How does a binder grip a surface that mixes grease with charge? This site on the ribosome maturation factor RimM, from Thermoflavifilum, sets a tryptophan and several leucines among acidic side chains and polar loops, so covering the hydrophobic parts means accommodating their water-loving neighbours. All the structures and binding effects here are computed, and none is measured.

Here is the target: MARLVTGYAENYYPVGKIVGVRGIRGEMVVQHTMGEDPVLDQWEVVFIELRKHSFIPYFIQSAQLPNTHELWLQLQEIQTREQALPLIHKQLYLPEEEFRARAPHSPFQLLGYEIHIQDKSSPGCLGLVEEIIEAPTQLILKTFYQQKEILIPLNEQTWVATDSRKRQLHLRLPEGLLDVYL

And here is the starting nanobody: QVQLVESGGGLVQAGGSLRLACIASGRSSTIFATAWFRQAPGKEREFVAAIDFFIDETYYGESVKGRFTISRDNAKNTVYLQMNRLKPEDTAVYFCAASTSLRANVYKERGYDFWGQGTQVTVSS

Computed backbone of the complex, before any changes:
């Protein structure tokens, strides 16, 4: 499952997680989160979170999409299997502007959006989209409200509207969902 | 079932403008994206433009980028295609399509579950 670590100052967005190494030259297999039809043309740099909040740039030698779920990356700094193996399980990122350009169909563009509940009289934001978990038929949004972790299904029943200009998601929650948490 | 009805087609001189409308009706199904495709005689159906409501983004085919604008009016369940600086090669039947699937590929015909009957646009020289 893909996760986003959103740095307040830098707004890094998840590209995928390194899950394996191909061959002897250290080409890496990435389970990507860029959605359908990511743009690979002239892609020069990707960031790897080596330690929490430490996003290190790596230069791309080649990138390929062998199927809809995998991205094969050869990085200039990583030319052997031994160099690639320590990177397994590390998360890859792009800065916001480049992520928008290269992953136009990714639902992870919704990270950091305000969550607004349609059927409540209370004004304002329930919380921010802190994490998005992909499931087969829906997305699950993680937010924090009153210091409690709330997991919200995002699907055809709960989604009302998206306002990208205001960075707001408007949702209709399943009956009783918030009561379970509060 | 979602039913889509196109309107606004017709004959126009090159350089002119038309605005197409796609009006959705029928059962209350959540529509996540609406698109326009077109088909000229003897040619394959071609993607024109789409609006993805889920991530609130618009998309355009290369041949129409900069000339066509897709938009919506939520109050009327209507999606519009504003077509400016029309050329004879824009002559085609224009189809409205809607997806009720989360995260469908907006560029591909297979991403859309419901289709309108089409409206003719003819651009004369």
């Amino acid at each position: 499952m893909a996760r986003l670590v959103t740095g307040y100052a830098e707004n890094y967005y998840p590209v995928g997680k390194i899950v394996g190494v191909r061959g002897i030259r250290g080409e890496m297999v990435v389970q990507h989160t860029m959605g359908e039809d990511p743009v690979l043309d002239q892609w020069e740099v990707v960031f790897i979170e080596l330690r929490k909040h430490s996003f290190i740039p790596y230069f791309i030698q080649s990138a390929q999409l062998p199927n809809t779920h995998e991205l094969w990356l050869q990085l200039q700094e990583i030319q052997t299997r031994e160099q690639a193996l320590p990177l397994i399980h590390k998360q890859l990122y792009l800065p916001e502007e480049e992520f928008r350009a290269r992953a136009p169909h990714s639902p992870f563009q919704l990270l950091g959006y305000e969550i607004h509940i349609q059927d409540k009289s209370s004004p304002g934001c329930l919380g921010l989209v802190e994490e998005i978990i992909e499931a087969p038929t829906q997305l699950i949004l993680k937010t924090f409200y009153q210091q409690k972790e709330i997991l919200i299904p995002l699907n055809e029943q709960t989604w009302v509207a998206t306002d990208s200009r205001k960075r707001q998601l408007h949702l209709r929650l399943p009956e009783g969902l918030l009561d379970v948490y509060l | 079932q979602v039913q889509l009805v196109e309107s606004g087609g017709g004959l126009v001189q090159a350089g002119g403008s038309l605005r197409l409308a796609c009006i959705a009706s029928g059962r209350s199904s959540t529509i996540f994206a609406t698109a326009w495709f077109r088909q000229a005689p003897g040619k394959e159906r071609e993607f024109v433009a789409a609006i993805d409501f889920f991530i609130d983004e618009t998309y355009y085919g290369e041949s129409v980028k900069g000339r066509f604008t897709i938009s919506r009016d939520n109050a009327k369940n209507t999606v519009y295609l504003q077509m400016n600086r029309l050329k004879p090669e824009d002559t085609a039947v224009y189809f409205c399509a809607a997806s009720t699937s989360l995260r469908a590929n907006v560029y591909k015909e297979r991403g859309y579950d419901f289709w309108g009957q089409g409206t003719q646009v003819t651009v004369s020289s």

Numbering runs sequentially along each chain, with no antibody scheme. At the outset, the binder's CDR1 lies against target E156 and W159, CDR2 spans from target H105 to S164, and CDR3 reaches target D37, H105 and E134. We compare each mutant with the baseline, the best design so far.

We begin with F32K in CDR1, which is predicted to impair binding. The phenylalanine rests against target E156 and W159, and with lysine the complex cannot be placed reliably. A flexible, charged chain is probably a poor substitute for a ring beside tryptophan.

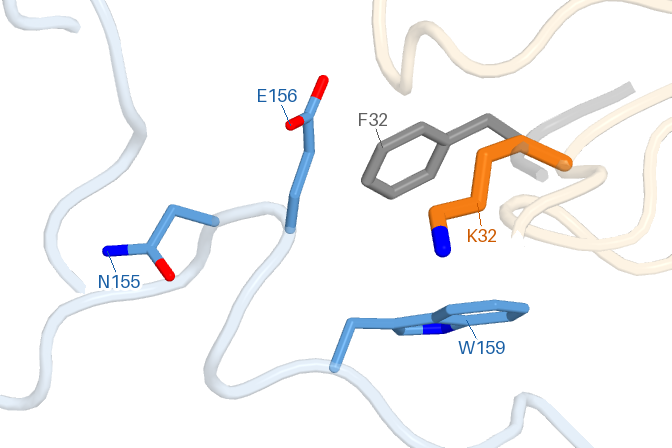
F32K, with the old side chain in gray, the new one in orange, and target N155, E156 and W159 in blue. Here and below, any dashes link polar atoms that lie close in one sampled model; a bond that most other predictions lack is treated as absent in the text.

V106F, in CDR3, is disfavored by the calculation. The valine only grazes target H105, and the mutant yields no dependable structure. The ring may be too bulky, but we have no contacts to confirm that.

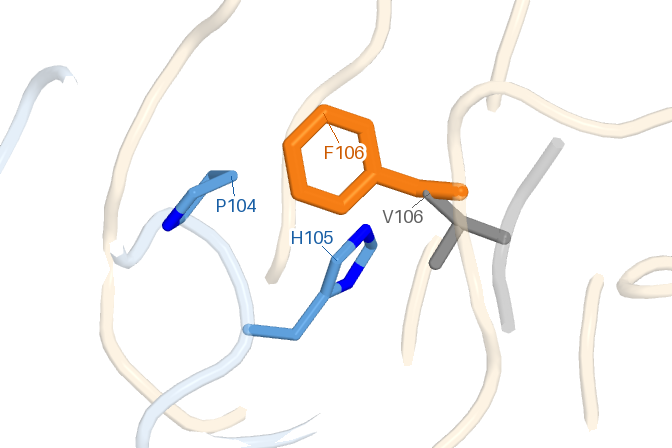
V106F beside target P104 and H105.

L102S leaves the prediction about level, so we keep leucine. Its faint contacts with target T137, Q138, L139 and L154 fade with serine, suggesting that they contribute little.

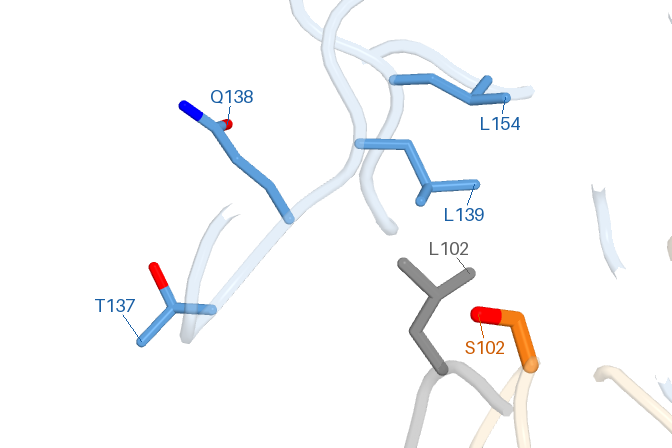
L102S with target T137, Q138, L139 and L154.

R103K ranks about the same and is not adopted. Arginine lies against target P107 and forms a salt bridge with E134, whereas lysine merely brushes target E36, E134 and A135. Even an attractive ion pair can apparently be dispensable.

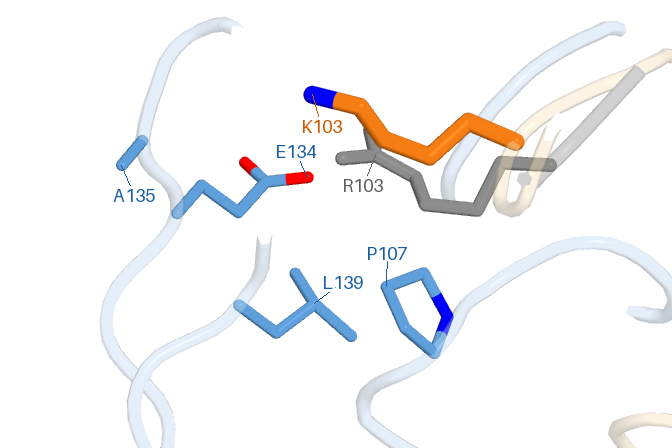
R103K near target P107, E134, A135 and L139.

I55L, in CDR2, brings a large predicted gain and becomes the baseline. Both isomers sit against target H105 and L110, while binder T30 adds packing against target E156. The contacts hardly explain so large an effect, though moving the branch away from the backbone may improve the fit.

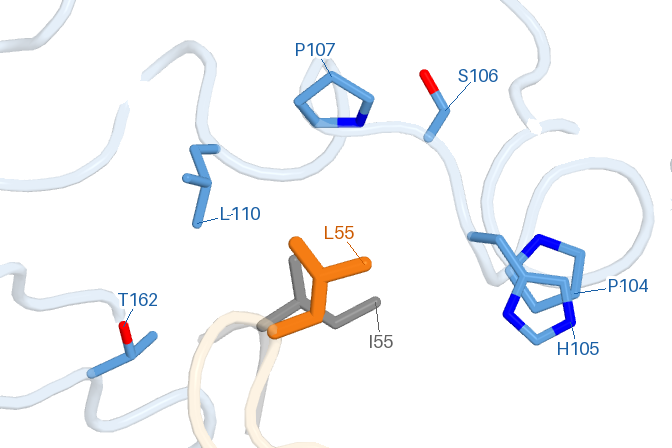
I55L among target H105, P107, L110 and T162.

For F32W, the predicted effect is negative. The larger ring keeps target W159 but trades E156 for N155. Binder N105 gains a backbone hydrogen bond to target E36, yet binder F54 loses target L139, so the bulk may disturb neighbouring packing.

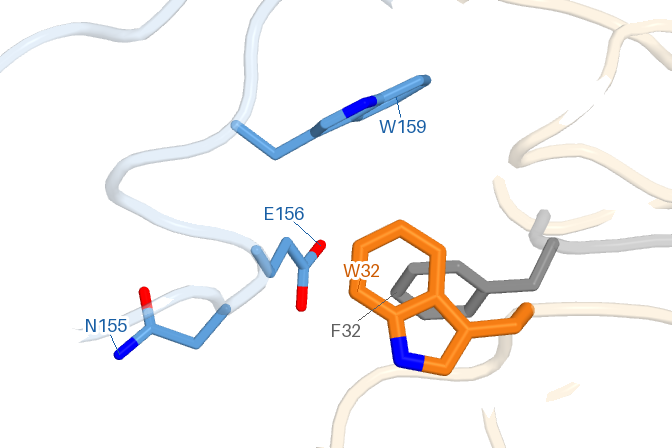
F32W with target N155, E156 and W159.

F32H ranks lower. Histidine still meets target E156 and W159, but binder T30 loses its hydrogen bond to the E156 backbone, and binder L102 shifts from target L139 to N155 and E156. A more polar ring seems not to replace phenylalanine, even with the same partners.

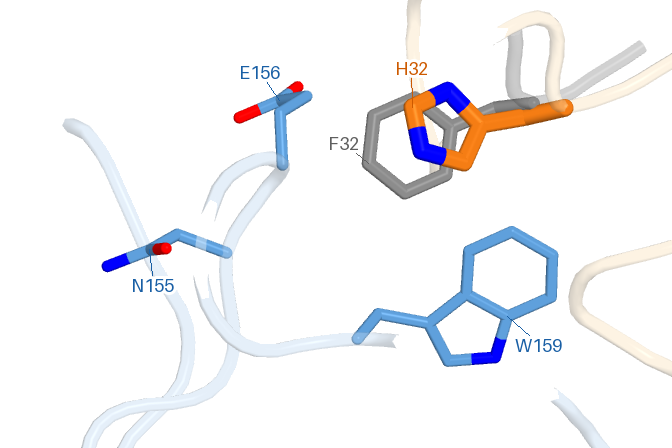
F32H beside target N155, E156 and W159.

Combining T30Q, I31L and L55I gives a large predicted loss. Binder Q30 hydrogen-bonds to the target backbone at V160 instead of E156, position 31 still skims target W159, and binder D56 loses a backbone hydrogen bond to target S164. Undoing the leucine at 55 is a likely contributor, but the changes are not separated here.

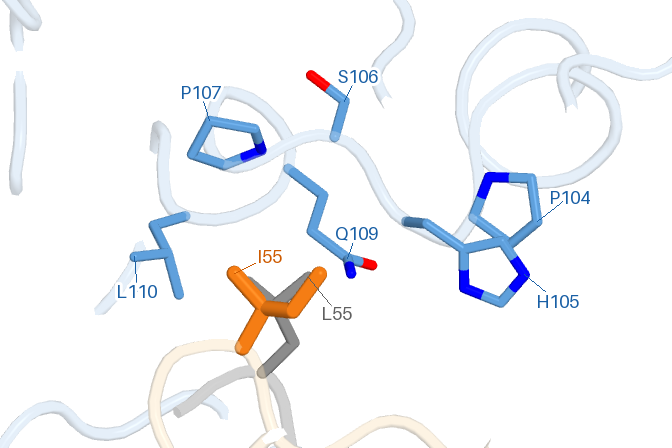
L55I with target H105, P107, Q109 and L110.

The mutant carrying I31F, F54D and Y59F is strongly disfavored by the calculation. In the baseline, binder F54 nestles among target L110, L139, L154 and W159, and binder Y59 hydrogen-bonds to target H105 and the P104 backbone. The mutant has no trustworthy placement. Burying a carboxylate or removing the tyrosine hydroxyl could each be costly, and we cannot exclude position 31.

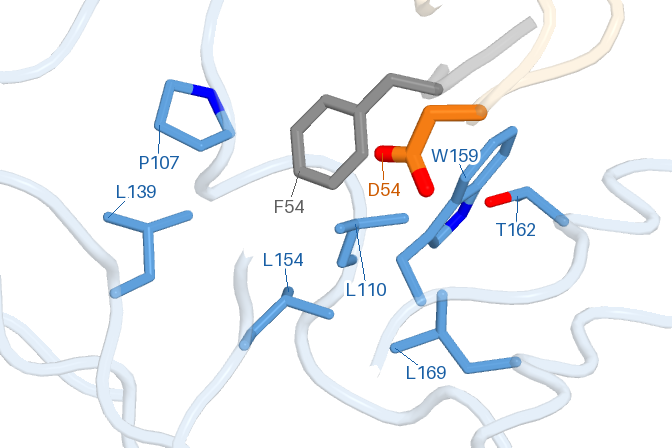
F54D, overlaid on the earlier design's pose, among target L110, L139, L154 and W159.

Together, F53T, F54A and E57D rank far lower. The rings that met target W159 are gone from both 53 and 54, while binder E57 had no stable partner to lose. No reliable complex emerges, and lost hydrophobic surface is a plausible cause.

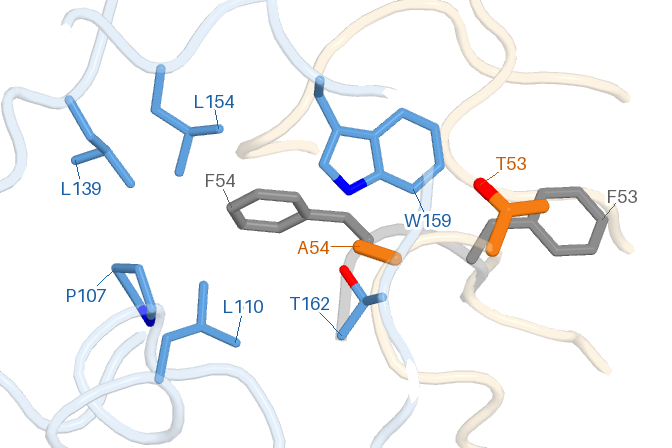
F54A and F53T, overlaid on the earlier design's pose, near target L110, L139, L154 and W159.

E57R is predicted to improve binding and joins the baseline. Where glutamate made no lasting contact, arginine lies along target P104 and hydrogen-bonds to target Q109 and the R100 backbone. Binder Y59 and V106 also gain packing, against target P104 and H105 respectively. These additions apparently outweigh the nearby positive charge of R100 and some lost packing at binder T30.

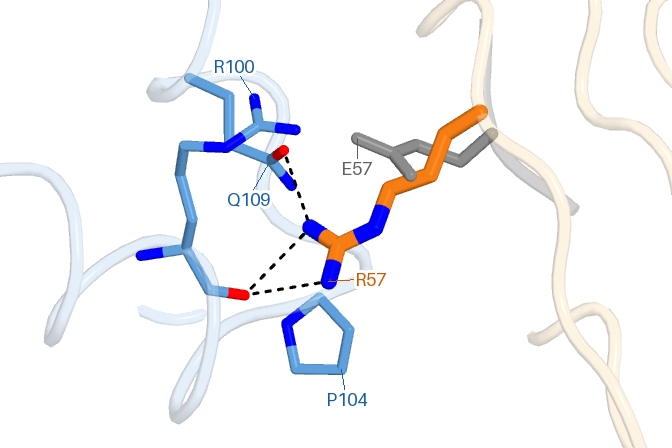
E57R with target R100, P104 and Q109.

With E109P in CDR3, the prediction hardly moves, and the baseline stands. Neither residue engages the target steadily. Binder R110 loses its salt bridge to target E36, at no evident cost.

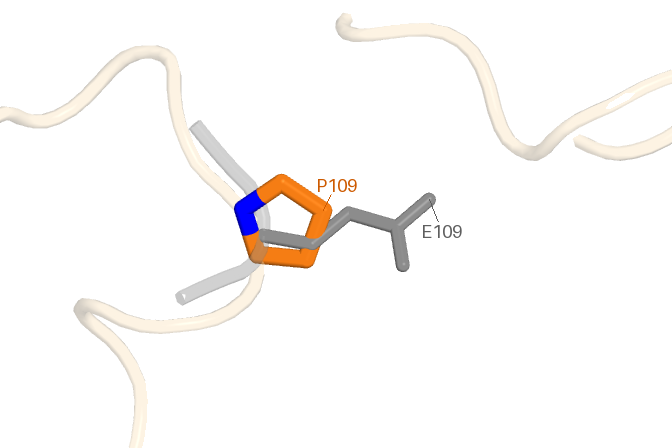
E109P, with no target residue close enough to be drawn.

The predicted effect of V106N is neutral, so valine stays. Asparagine preserves the packing against target H105 and adds a hydrogen bond to it, which perhaps only repays the cost of taking the amide out of water.

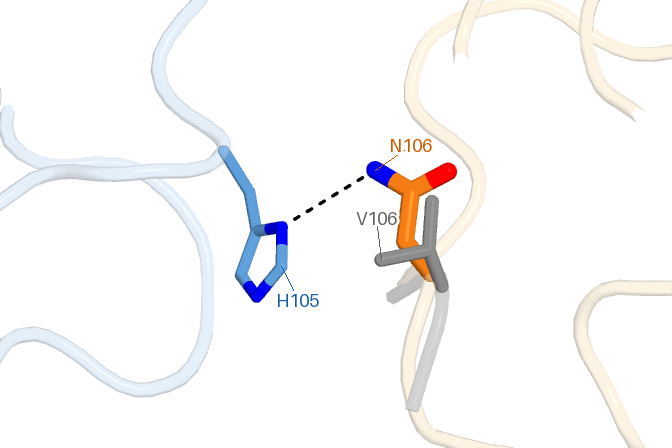
V106N beside target H105.

F54R, A104G and Y107F together rank about level with the baseline and are not kept. Binder R54 retains the backbone hydrogen bond to target T162 but gives up the hydrophobic packing. Binder G104 makes only glancing contact, F107 still meets target H105, and binder T30, L55 and R103 gain packing. Compensation is possible, but in this company position 54 does without a ring.

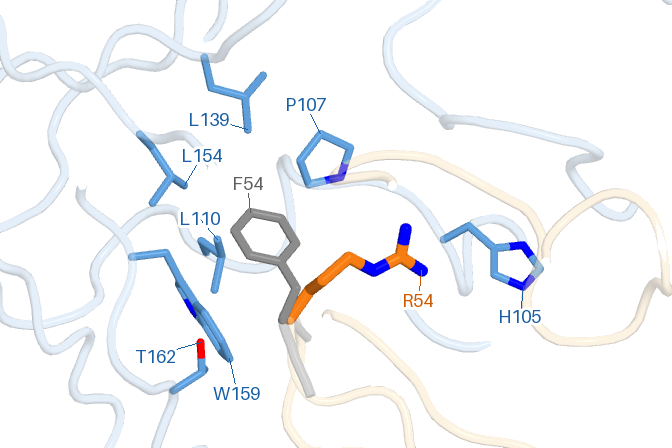
F54R among target L110, L139, L154, W159 and T162.

F54L, L102I and A104V are jointly favored by the calculation, and all enter the baseline. Binder L54 lets go of target L139 but holds L110, L154, W159 and the bond to T162. Binder I102 turns light contact with target L154 and N155 into packing, while V104 only grazes target H105. Elsewhere, binder V106 adds a backbone hydrogen bond to H105, and binder T30 and L55 gain packing. The fit may be closer overall, though no single change can claim the credit.

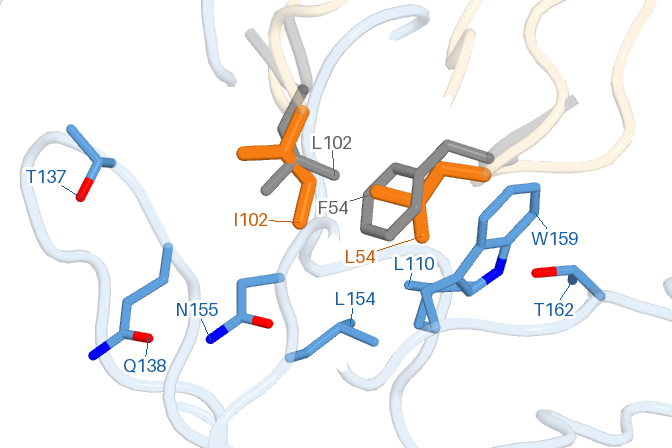
F54L and L102I with target L110, L154, N155, W159 and T162.

F32N produces a predicted loss. The small amide scarcely reaches target E156 and W159, and binder T30 loses its hold on E156. Binder I102 moves from target L154 toward those residues, apparently without making up for the missing ring.

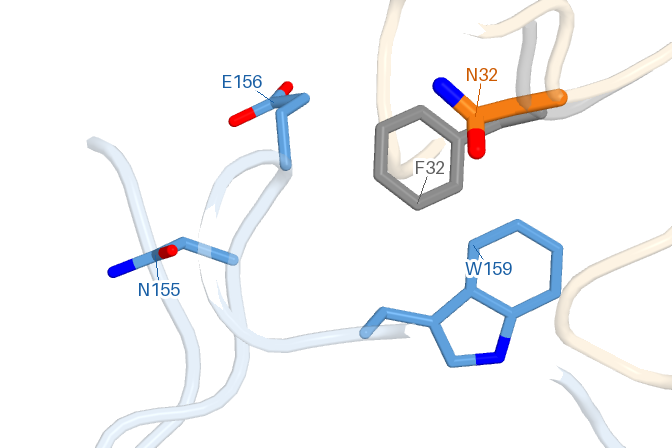
F32N near target N155, E156 and W159.

D56Q is predicted to impair binding. It removes a negative charge near target D163 and keeps most contacts with target T162 and S164. However, the hydrogen bond from its own backbone to S164 disappears, and binder L54 loses target L154, although binder I102 picks up target L139. The shorter aspartate may seat the loop better.

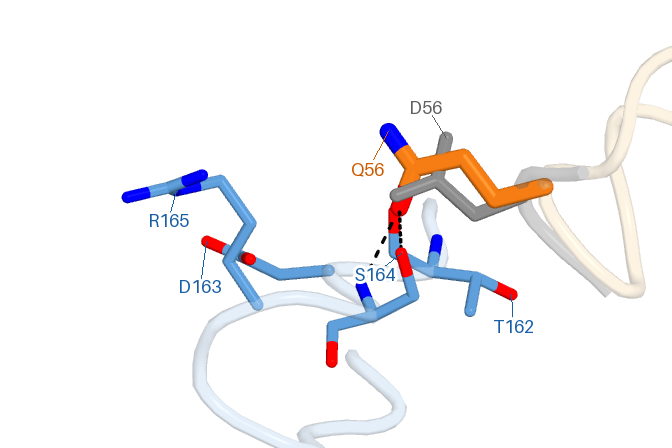
D56Q with target T162, D163, S164 and R165.

The best design overall carries F54L, I55L, E57R, L102I and A104V. It ranks far higher than the start, and its interface is predicted with confidence.

Here is its sequence: QVQLVESGGGLVQAGGSLRLACIASGRSSTIFATAWFRQAPGKEREFVAAIDFLLDRTYYGESVKGRFTISRDNAKNTVYLQMNRLKPEDTAVYFCAASTSIRVNVYKERGYDFWGQGTQVTVSS

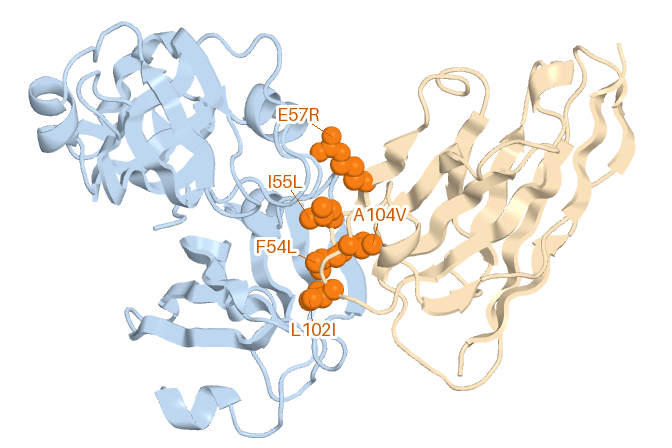
The whole final complex, with the target in pale blue, the binder in pale orange, and side chains that differ from the start as orange spheres.

So what does this target want? Around target E156 and W159, the predictions favor phenylalanine at binder position 32, with T30 and F53 retained alongside. In CDR2 they favor leucine at 55 against target H105 and L110, the clearest single gain, then aspartate at 56 beside target S164, and arginine at 57 reaching target R100, P104 and Q109. Binder L54 and I102, both against target L154, are favored as a package with V104, and binder Y59 remains by target P104 and H105.

The predictions argue against lysine, histidine, asparagine or tryptophan at binder position 32, glutamine at 56, and phenylalanine at 106. They also reject the combinations containing aspartate or alanine at 54, although one containing arginine is tolerated. Adding a hydrogen bond or losing a salt bridge in CDR3 can make little computed difference, so the first thing to attend to is how the side chains of CDR1 and CDR2 fit this surface.